# Side-chain swaps in an antibody Fv against HPr

The target is an HPr family phosphocarrier protein from Gammaproteobacteria: MKMETARVTNPQGLHARSAATIVKLATLFESSIELKNGAKVANAKNIMALLLLEASKGTQLTVCTDGIDEAQALAQMIRLIEDNFGETSTPSP

The starting Fv, with heavy (H:) and light (L:) chains each numbered sequentially: VH: EVTLKESGPALVKPTQTLTLTCTFSGFSLSTTGAAVGWIRQPPGKALEWLANIWWDDDKFYNPSLKNRLTISKDTSKNQVVLTMTNMDPVDTATYYCARMEKSALDVWGQGTMVTVSS VL: DIQMTQSPSSLSASVGDRVTITCLASEDRPLIIAWYQQKPGKAPKLLIYATSILQSGVPSRFSGSGSGTDYTLTISSLQPEDFATYYCQQNSVFGGTFGGGTKVEIK

Folding the sequences together gives this model.
């Protein structure tokens, strides 16, 4: 199990488009992935749970990963959050 | 058991539009997190990614081919369709569809050879 | 757009040899790497996903490793059925990029 925090910096916070992007990334990994906002916990593979985190701009999200690819899952999830869920750039490699 | 199969014309003339259909079974594109991709391979050359489509209808294209490609799905028929415009002899290749699972293309169709010539 | 530079483009080896194939990424960031085997006239077959995890049914002589820009596929003791072309691929939400391939031939 690995854990790290990242701050939400995009103006809209965690909303429908950013939640869908989290789900897409999370499904690339076998590990369980949870995002936490205080007492609120969401499975990163569940779009409705992510929306219920109510993670607005400035929120410190805790990312927890557990499984065979937990290190890569953590690193990529942290990068996604820090890249504003890809919302400020053209979606391309 | 998961299977995918490509169908479409074996021969296309230059400037024509190619339409390929991927028909699959053993999984659904209505499942959260599901995705299908298209890949091609010219004879004797490397694999080249073309496009993918996610369960939520989000689509991504190879930037070098973006203006020529359209991908779509019909979830009720278990089909994904790729359209490529303005075909040229350099586009002669075997075209594959594949399921994306666990950060990889884990199941591939057998491929369909498309020749572009006059 | 991340480019994957695969080397060597071809190699000759004997049964029992240790073979190493390398992919270099154009950017130093966390990547998801897959490795595929392809025999003539056949679709590629997944060997390794998530950089180092062996796909079910793949012999344990195959292994993957790497981080940052450098990724490798190793075959610890080459077998007759391993003569094929090998591809790396970085994969992401937004698409994937293949390396140029490495043809492994009998010496």
């Amino acid at each position: 199990m690995k854990m790290e925090t990242a701050r939400v910096t995009n103006p809209q916070g965690l909303h429908a488009r950013s939640a869908a992007t989290i789900v897409k990334l999370a499904t690339l990994f076998e590990s369980s992935i949870e995002l936490k906002n205080g007492a609120k916990v969401a499975n990163a593979k569940n779009i409705m749970a992510l929306l219920l985190l109510e993670a607005s701009k400035g929120t410190q999200l805790t990312v927890c990963t557990d499984g065979i690819d937990e290190a890569q899952a953590l690193a990529q999830m942290i990068r996604l959050i820090e890249d504003n869920f890809g919302e400020t750039s053209t979606p391309s490699p | 058991e998961v299977t995918l199969k490509e169908s479409g014309p074996a021969l296309v003339k230059p400037t024509q539009t190619l339409t390929l259909t991927c028909t699959f079974s053993g999984f659904s594109l209505s499942t959260t997190g599901a995705a299908v991709g298209w890949i091609r391979q010219p004879p004797g050359k490397a694999l080249e990614w073309l496009a993918n489509i996610w369960w939520d209808d989000d689509k991504f294209y190879n930037p070098s081919l973006k203006n020529r490609l359209t991908i779509s799905k019909d979830t009720s028929k278990n089909q994904v369709v790729l359209t490529m415009t303005n075909m040229d002899p350099v586009d002669t290749a075997t075209y594959y569809c594949a399921r994306m699972e666990k950060s990889a293309l884990d199941v591939w169709g057998q491929g369909t050879m498309v020749t572009v010539s006059s | 757009d991340i480019q994957m530079t695969q080397s060597p483009s071809s190699l000759s080896a004997s049964v029992g040899d240790r073979v190493t194939i390398t992919c270099l990424a154009s950017e130093d960031r966390p990547l998801i790497i897959a490795w595929y085997q392809q025999k003539p006239g056949k679709a590629p077959k997944l060997l390794i996903y998530a950089t180092s995890i062996l796909q079910s049914g793949v012999p344990s002589r195959f292994s993957g490793s790497g981080s940052g820009t450098d990724y490798t596929l190793t075959i610890s003791s080459l077998q007759p059925e391993d003569f094929a072309t090998y591809y790396c691929q970085q994969n992401s939400v937004f698409g994937g990029t293949f390396g140029g391939g490495t043809k492994v031939e009998i010496k």

Every gain, loss and structure described here is a computed estimate, not a measurement.

## CDR-H2 and the light-chain loops

What happens when L:I32Y + L:A50Y puts tyrosines into CDR-L1 and CDR-L2?

The variant ranks far lower than the starting design, which remains the incumbent, or best so far. L:Ile32 lies against the target's Leu28, Phe29 and Gln76 (target residues carry no prefix). Its replacement keeps only Phe29 and hydrogen-bonds to Asp69. L:Tyr50 reaches Leu28 and Phe29, but contacts with Glu30 are lost elsewhere, suggesting that the rings crowd this patch.

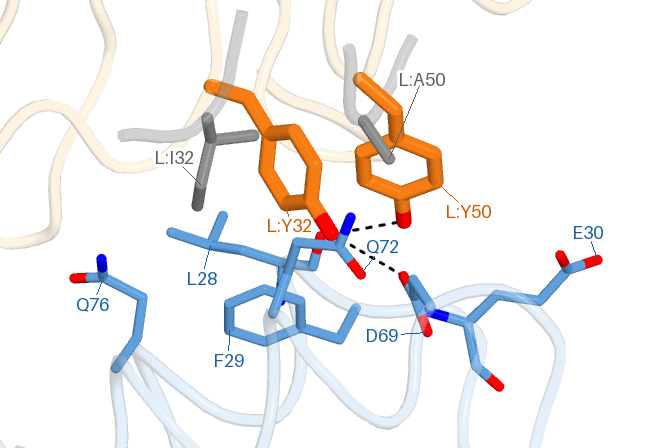
L:I32Y + L:A50Y near Leu28, Phe29 and Asp69, with old side chains gray, new ones orange and target residues blue. These views use one predicted model apiece and draw its polar contacts as dashes; only those that persist from model to model count as bonds in the text.

Can charged residues replace the CDR-H2 tryptophans, as in H:W54E + H:W55R?

Computed binding goes down sharply. In the incumbent both rings rest against Lys24, and H:Trp55 also covers Val23. The variant cannot be placed reliably, perhaps because charged side chains give little of that nonpolar cover.

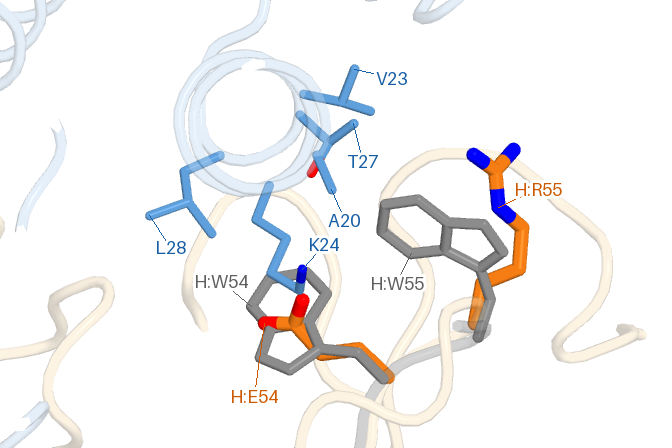
H:W54E + H:W55R laid onto the incumbent's pose, near Val23 and Lys24.

How does H:W55V + L:Y49H fare?

It underperforms in silico. Valine is nonpolar but short, and loses the tryptophan's hold on Val23 and Lys24. In the framework, L:His49 only grazes Glu30, to which the tyrosine makes a hydrogen bond. Either loss could be responsible.

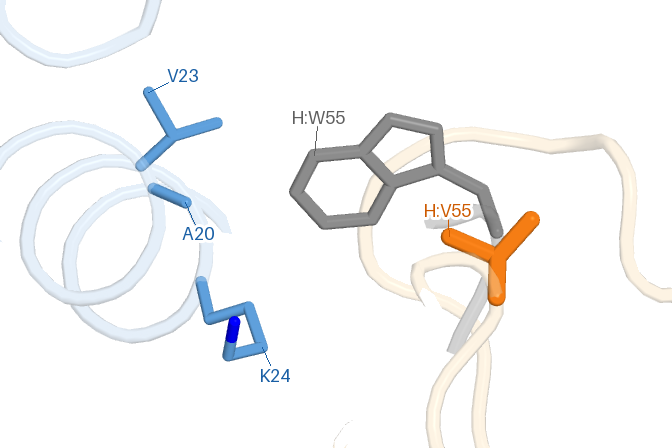
H:W55V beside Ala20, Val23 and Lys24.

What follows from H:D58R + L:I53F?

Predicted affinity decreases greatly. H:Asp58 forms a salt bridge with Lys24, while L:Ile53 in CDR-L2 touches Ile68. The variant has no dependable pose, so repulsion between the new arginine and Lys24 is only a plausible explanation.

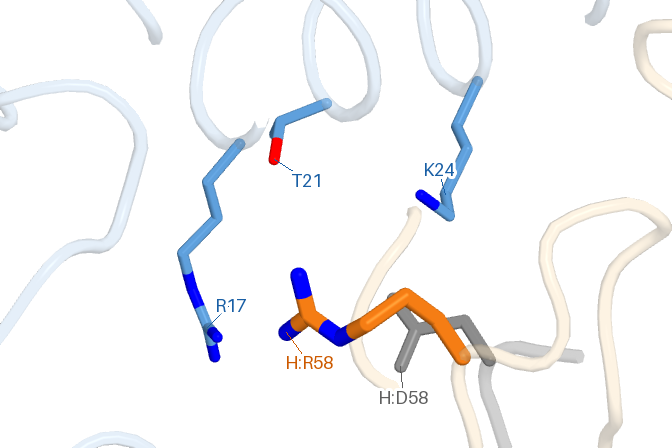
H:D58R with Arg17, Thr21 and Lys24.

Where does H:G33R + H:W55F + L:R29E + L:S92K rank?

It ranks far lower. L:Glu29 turns a like-charge pairing with Arg79 into a salt bridge, but L:Lys92 in CDR-L3 brings another positive charge near that arginine. H:Phe55 keeps only Lys24, and H:Arg33 in CDR-H1 meets Val23. The binder shifts and loses the bridge from H:Lys102 to Glu30, so one attractive new pair appears insufficient to offset the rest.

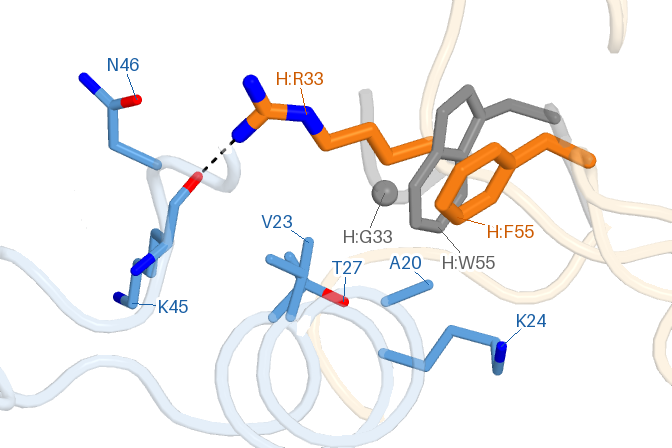
H:W55F + H:G33R near Val23, Lys24 and Thr27.

What does H:W55Y + H:F60I + L:P30Q + L:T51Y do?

This variant is predicted to bind much more weakly. It alters the ring covering Val23 and Lys24 and the proline against Ala75 and Arg79, while H:Phe60 and L:Thr51 have little or no contact to lose. With no trustworthy structure, the cause stays open.

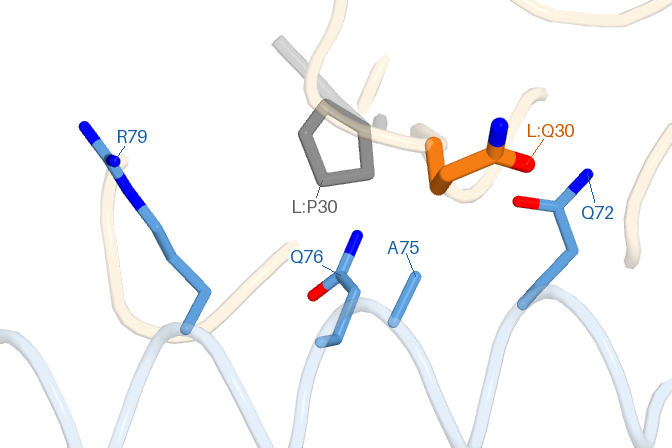
L:P30Q beside Ala75, Gln76 and Arg79.

Does a longer acid in CDR-H2 with a serine in CDR-L3, H:D58E + L:G96S, change anything?

Computed binding goes up, and both swaps enter the new incumbent. H:Glu58 keeps the salt bridge to Lys24 and, being a methylene longer, also reaches Arg17. L:Ser96 only brushes Pro93, where glycine has no steady contact. The added bridge is an appealing explanation, but neither swap is tested alone.

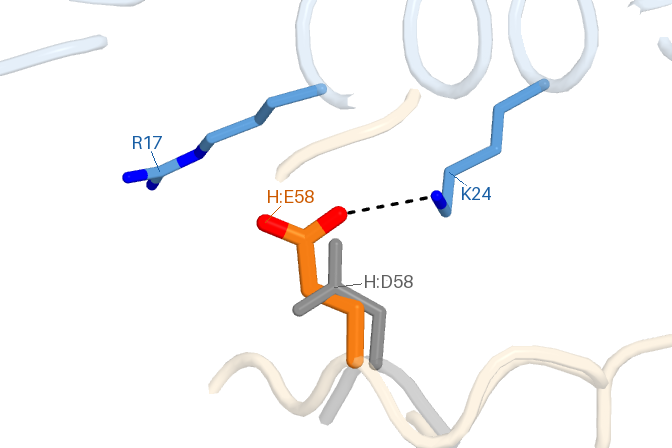
H:D58E with Arg17 and Lys24.

## The CDR3 loops and their neighbours

How does H:E58W + L:A50Y + L:F94M + L:S96W compare with this incumbent?

It underperforms by a wide margin in silico. Tryptophan cannot form the bridges of H:Glu58 to Arg17 and Lys24, and methionine removes the L:Phe94 ring from Thr21 and Pro91. Bulk at the two small positions may add strain, though the modelled arrangement is too uncertain to tell.

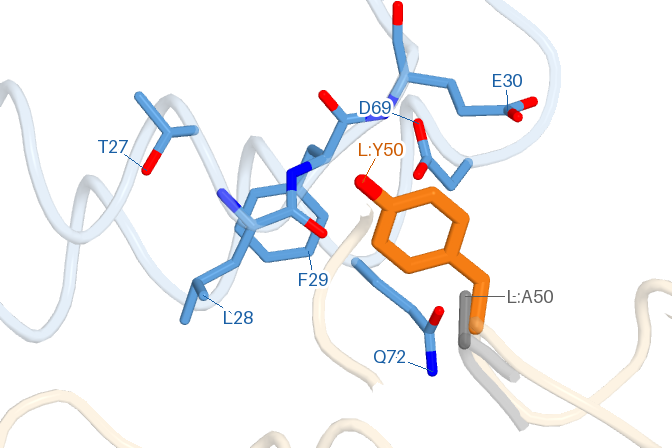
L:A50Y laid onto the incumbent's pose, near Leu28, Phe29 and Gln72.

What comes of H:W55Y + L:A50D + L:T51R + L:V93T?

Predicted affinity decreases steeply. H:Tyr55 hardly reaches Val23 and Lys24, L:Asp50 meets Phe29 but sits near the like-charged Asp69, and L:Arg51 touches Gln72 without threonine's hydrogen bond. CDR-H3 also loses contacts with Leu28. L:Thr93, shaped like valine, still fits against Lys24 and Leu25, so the other swaps are likelier causes.

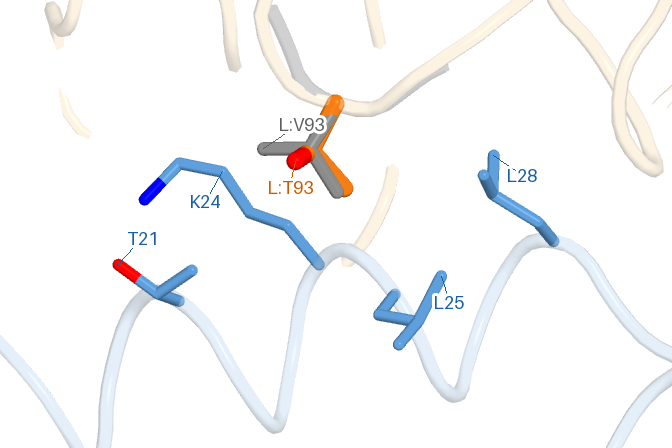
L:V93T beside Lys24 and Leu25.

What is the effect of H:S103R + L:R29L?

The variant ranks far lower. H:Ser103 in CDR-H3 nestles against Leu28, with a hydrogen bond between their backbones, whereas arginine merely skims Thr27. L:Leu29 removes a like charge near Arg79, but gives up packing there and a hydrogen bond to the Pro93 backbone. The lost contacts probably outweigh any electrostatic relief.

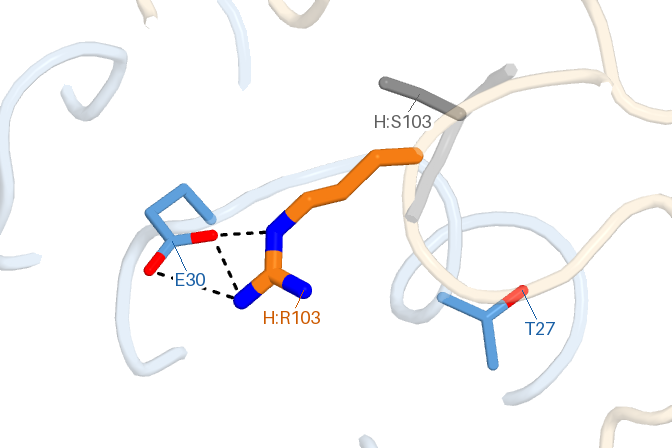
H:S103R near Thr27 and Glu30, with the incumbent laid onto the variant's pose.

What if a glycine returns and CDR-L2 gains an acid, in L:S52D + L:S96G?

Computed binding goes down. Neither L:Ser52 nor L:Asp52 steadily touches the target, and L:Gly96 brushes Pro93 just as serine does. L:Ile53 even gains contact with Asp69, so the contacts do not explain this result.

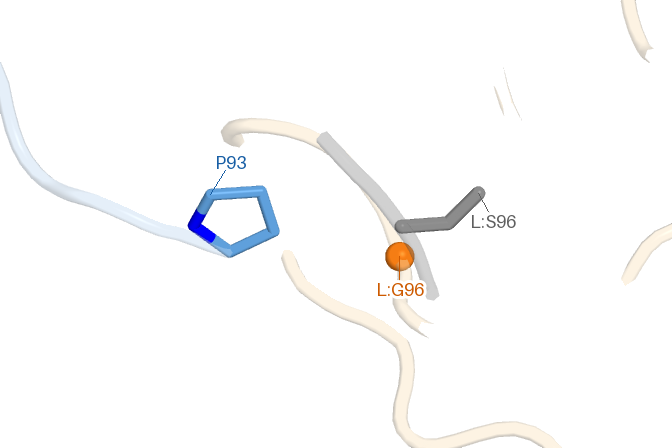
L:S96G next to Pro93.

How does the Fv respond to H:G33H + H:M100W + H:K102H + L:G95K?

It is predicted to bind far more weakly. H:Met100 and H:Lys102 lie against Leu28 and Glu30 respectively, and their replacements scarcely reach them. H:His33 gains Thr27, while L:Lys95 finds no steady partner. The pose moves and L:Val93 leaves Lys24, suggesting that the added bulk fits poorly.

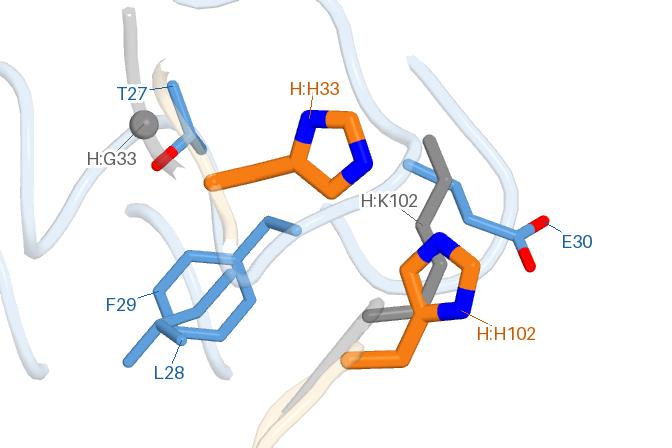
H:K102H + H:G33H near Thr27, Leu28 and Glu30.

Can non-aromatic residues serve in H:W55L + L:F94N?

The variant ranks far below the incumbent. The swaps remove one ring from Val23 and Lys24 and another from Thr21 and Pro91. No reliable pose emerges, which is consistent with a need for broad, flat side chains at one or both sites.

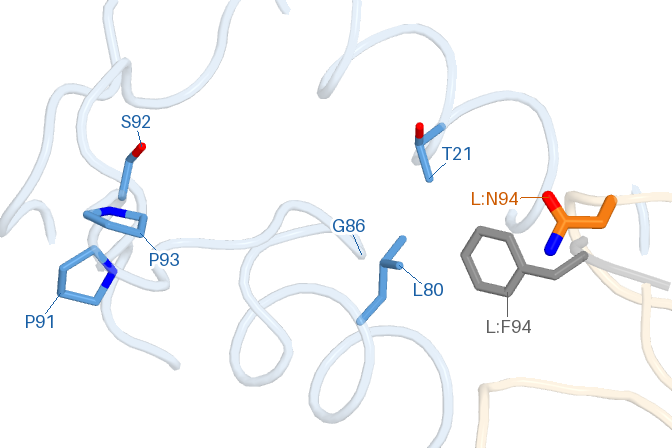
L:F94N with Thr21, Leu80 and Pro91.

What about L:L31K + L:F94M?

Predicted affinity decreases markedly. L:Lys31 in CDR-L1 preserves the hydrogen bond to Gln72, which comes from its backbone. L:Met94 loses the ring's contacts with Thr21 and Pro91, and CDR-H3 loses packing on Leu28 and Glu30. A flexible chain may substitute poorly for a ring, although the lysine could contribute.

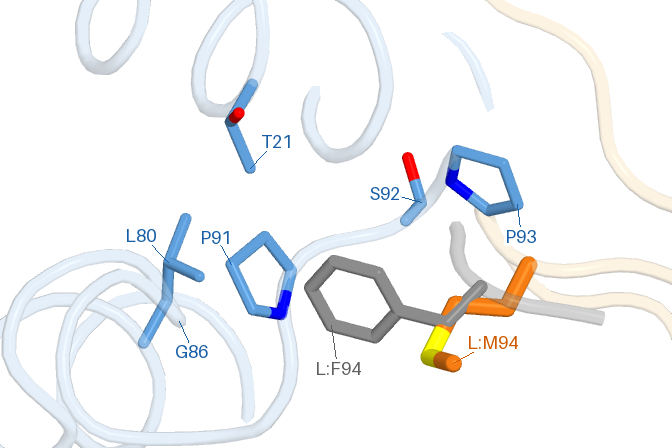
L:F94M with Thr21, Leu80 and Pro91.

## The CDR1 loops and the surface around Lys24 and Leu28

What results from swaps in both CDR1 loops, H:T32I + L:P30D?

The variant outperforms the incumbent in silico and takes its place. L:Asp30 forms a salt bridge with Arg79, lies against Gln72 and Ala75, and retains the backbone hydrogen bond to Gln76. H:Ile32 finds a nonpolar partner in Ile47, whereas threonine only grazes Val23 and Lys45. Together these gains appear to outweigh CDR-H3 contacts lost at Leu28 and Glu30.

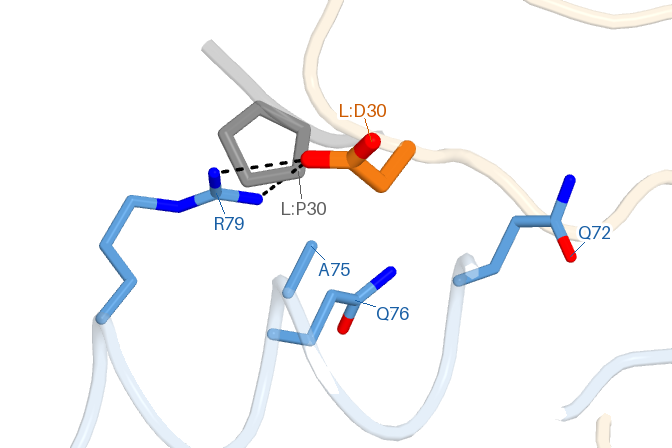
L:P30D with Gln72, Ala75, Gln76 and Arg79.

Where does H:A35L + H:E58D + H:S103P + L:F94Y lead?

It is predicted to bind more tightly, and all four swaps carry forward. H:Pro103 covers Phe29 as well as Leu28, and H:Met100 regains Leu28. L:Tyr94 rests on Pro91, whereas the incumbent's phenylalanine only brushes Leu80. H:Leu35, like alanine, makes no steady target contact. H:Asp58 keeps Lys24 but releases Arg17, and the H:Lys102 bridge to Glu30 disappears. Better packing may repay those losses, though no swap can be credited alone.

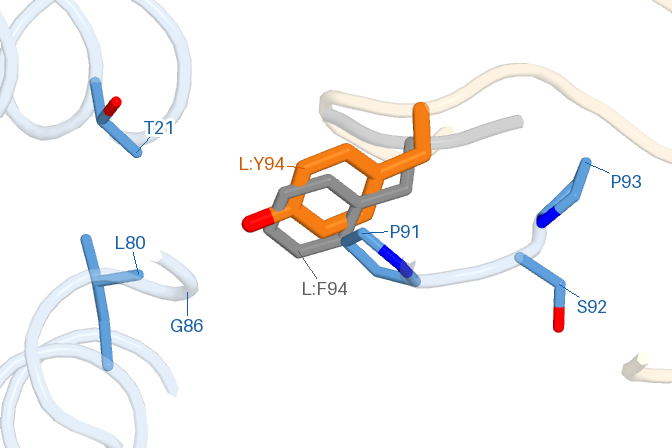
L:F94Y near Leu80, Pro91 and Pro93.

What does H:D58K + L:S92T do to the new incumbent?

Computed binding goes down heavily. Lysine replaces an acid paired with Lys24, while L:Ser92 has only glancing contacts with Leu28 and Pro93. As with arginine at H:58, the pose is unresolved, and charge repulsion is a reasonable inference.

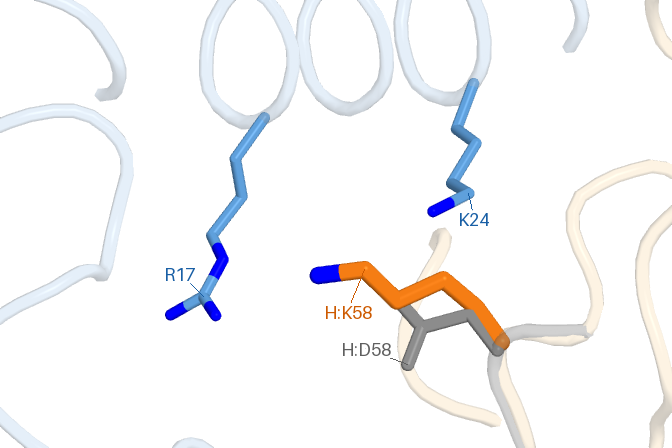
H:D58K laid onto the incumbent's pose, beside Arg17 and Lys24.

How does H:D56E + H:P103F + L:R29N + L:N91Y perform?

It ranks much lower. H:Glu56 keeps the bridge to Lys24, and H:Phe103 still covers Leu28 and Phe29. However, L:Asn29 loses the backbone hydrogen bonds that L:Arg29 makes to Gln76 and Arg79, and L:Tyr91 loses asparagine's faint touch on Leu28. With L:Asp30 also leaving Gln72, a loosened CDR-L1 is one possible cause.

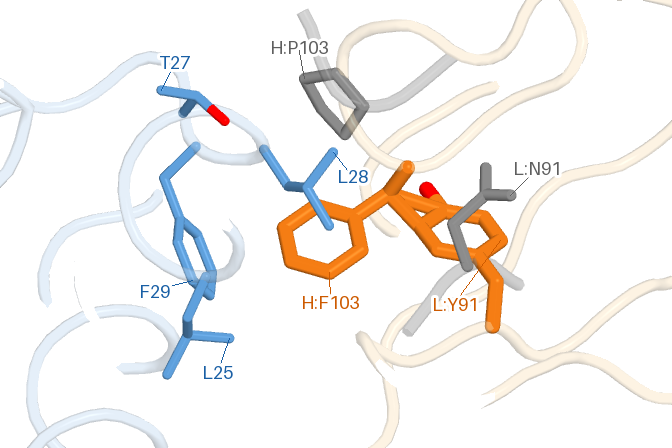
H:P103F + L:N91Y near Leu25, Leu28 and Phe29.

## The whole interface

The best design carries H:T32I + H:A35L + H:S103P + L:P30D + L:F94Y + L:G96S, with H:Asp58 restored. It ranks far higher than the start, and its interface is predicted with confidence.

Its sequence is: VH: EVTLKESGPALVKPTQTLTLTCTFSGFSLSTIGALVGWIRQPPGKALEWLANIWWDDDKFYNPSLKNRLTISKDTSKNQVVLTMTNMDPVDTATYYCARMEKPALDVWGQGTMVTVSS VL: DIQMTQSPSSLSASVGDRVTITCLASEDRDLIIAWYQQKPGKAPKLLIYATSILQSGVPSRFSGSGSGTDYTLTISSLQPEDFATYYCQQNSVYGSTFGGGTKVEIK

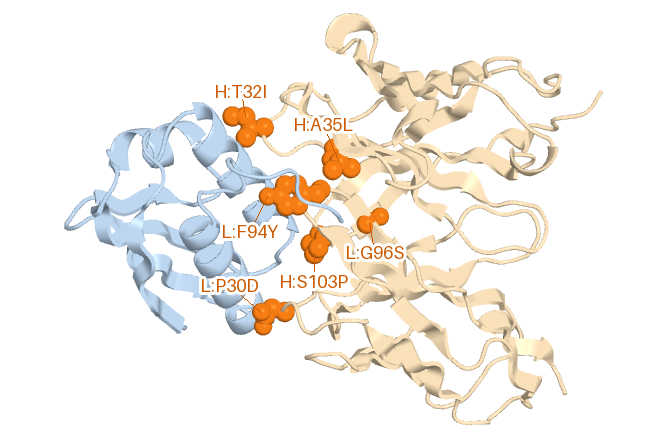
The final complex, with the target pale blue, the binder pale orange and side chains that differ from the start as orange spheres.

The predictions favor surrounding the target's Lys24 with rings and acids. H:Trp54, H:Trp55 and L:Val93 supply packing, while H:Asp56 and an aspartate or glutamate at H:58 pair with its charge. Leu28 and Phe29 suit nonpolar partners such as H:Met100, H:Pro103 and L:Ile32. The helix bearing Gln76 and Arg79 suits an acid at L:30 and backbone hydrogen bonds from CDR-L1, and Pro91 suits an aromatic ring at L:94. Salt bridges to Arg17 and Glu30 appear dispensable.

Because every variant combines swaps, the cautions are patterns rather than isolated effects. The predictions favor keeping H:Trp55 and L:Arg29, and avoiding a positive or aromatic residue at H:58, a non-aromatic one at L:94, and larger side chains in place of H:Gly33 or L:Ala50.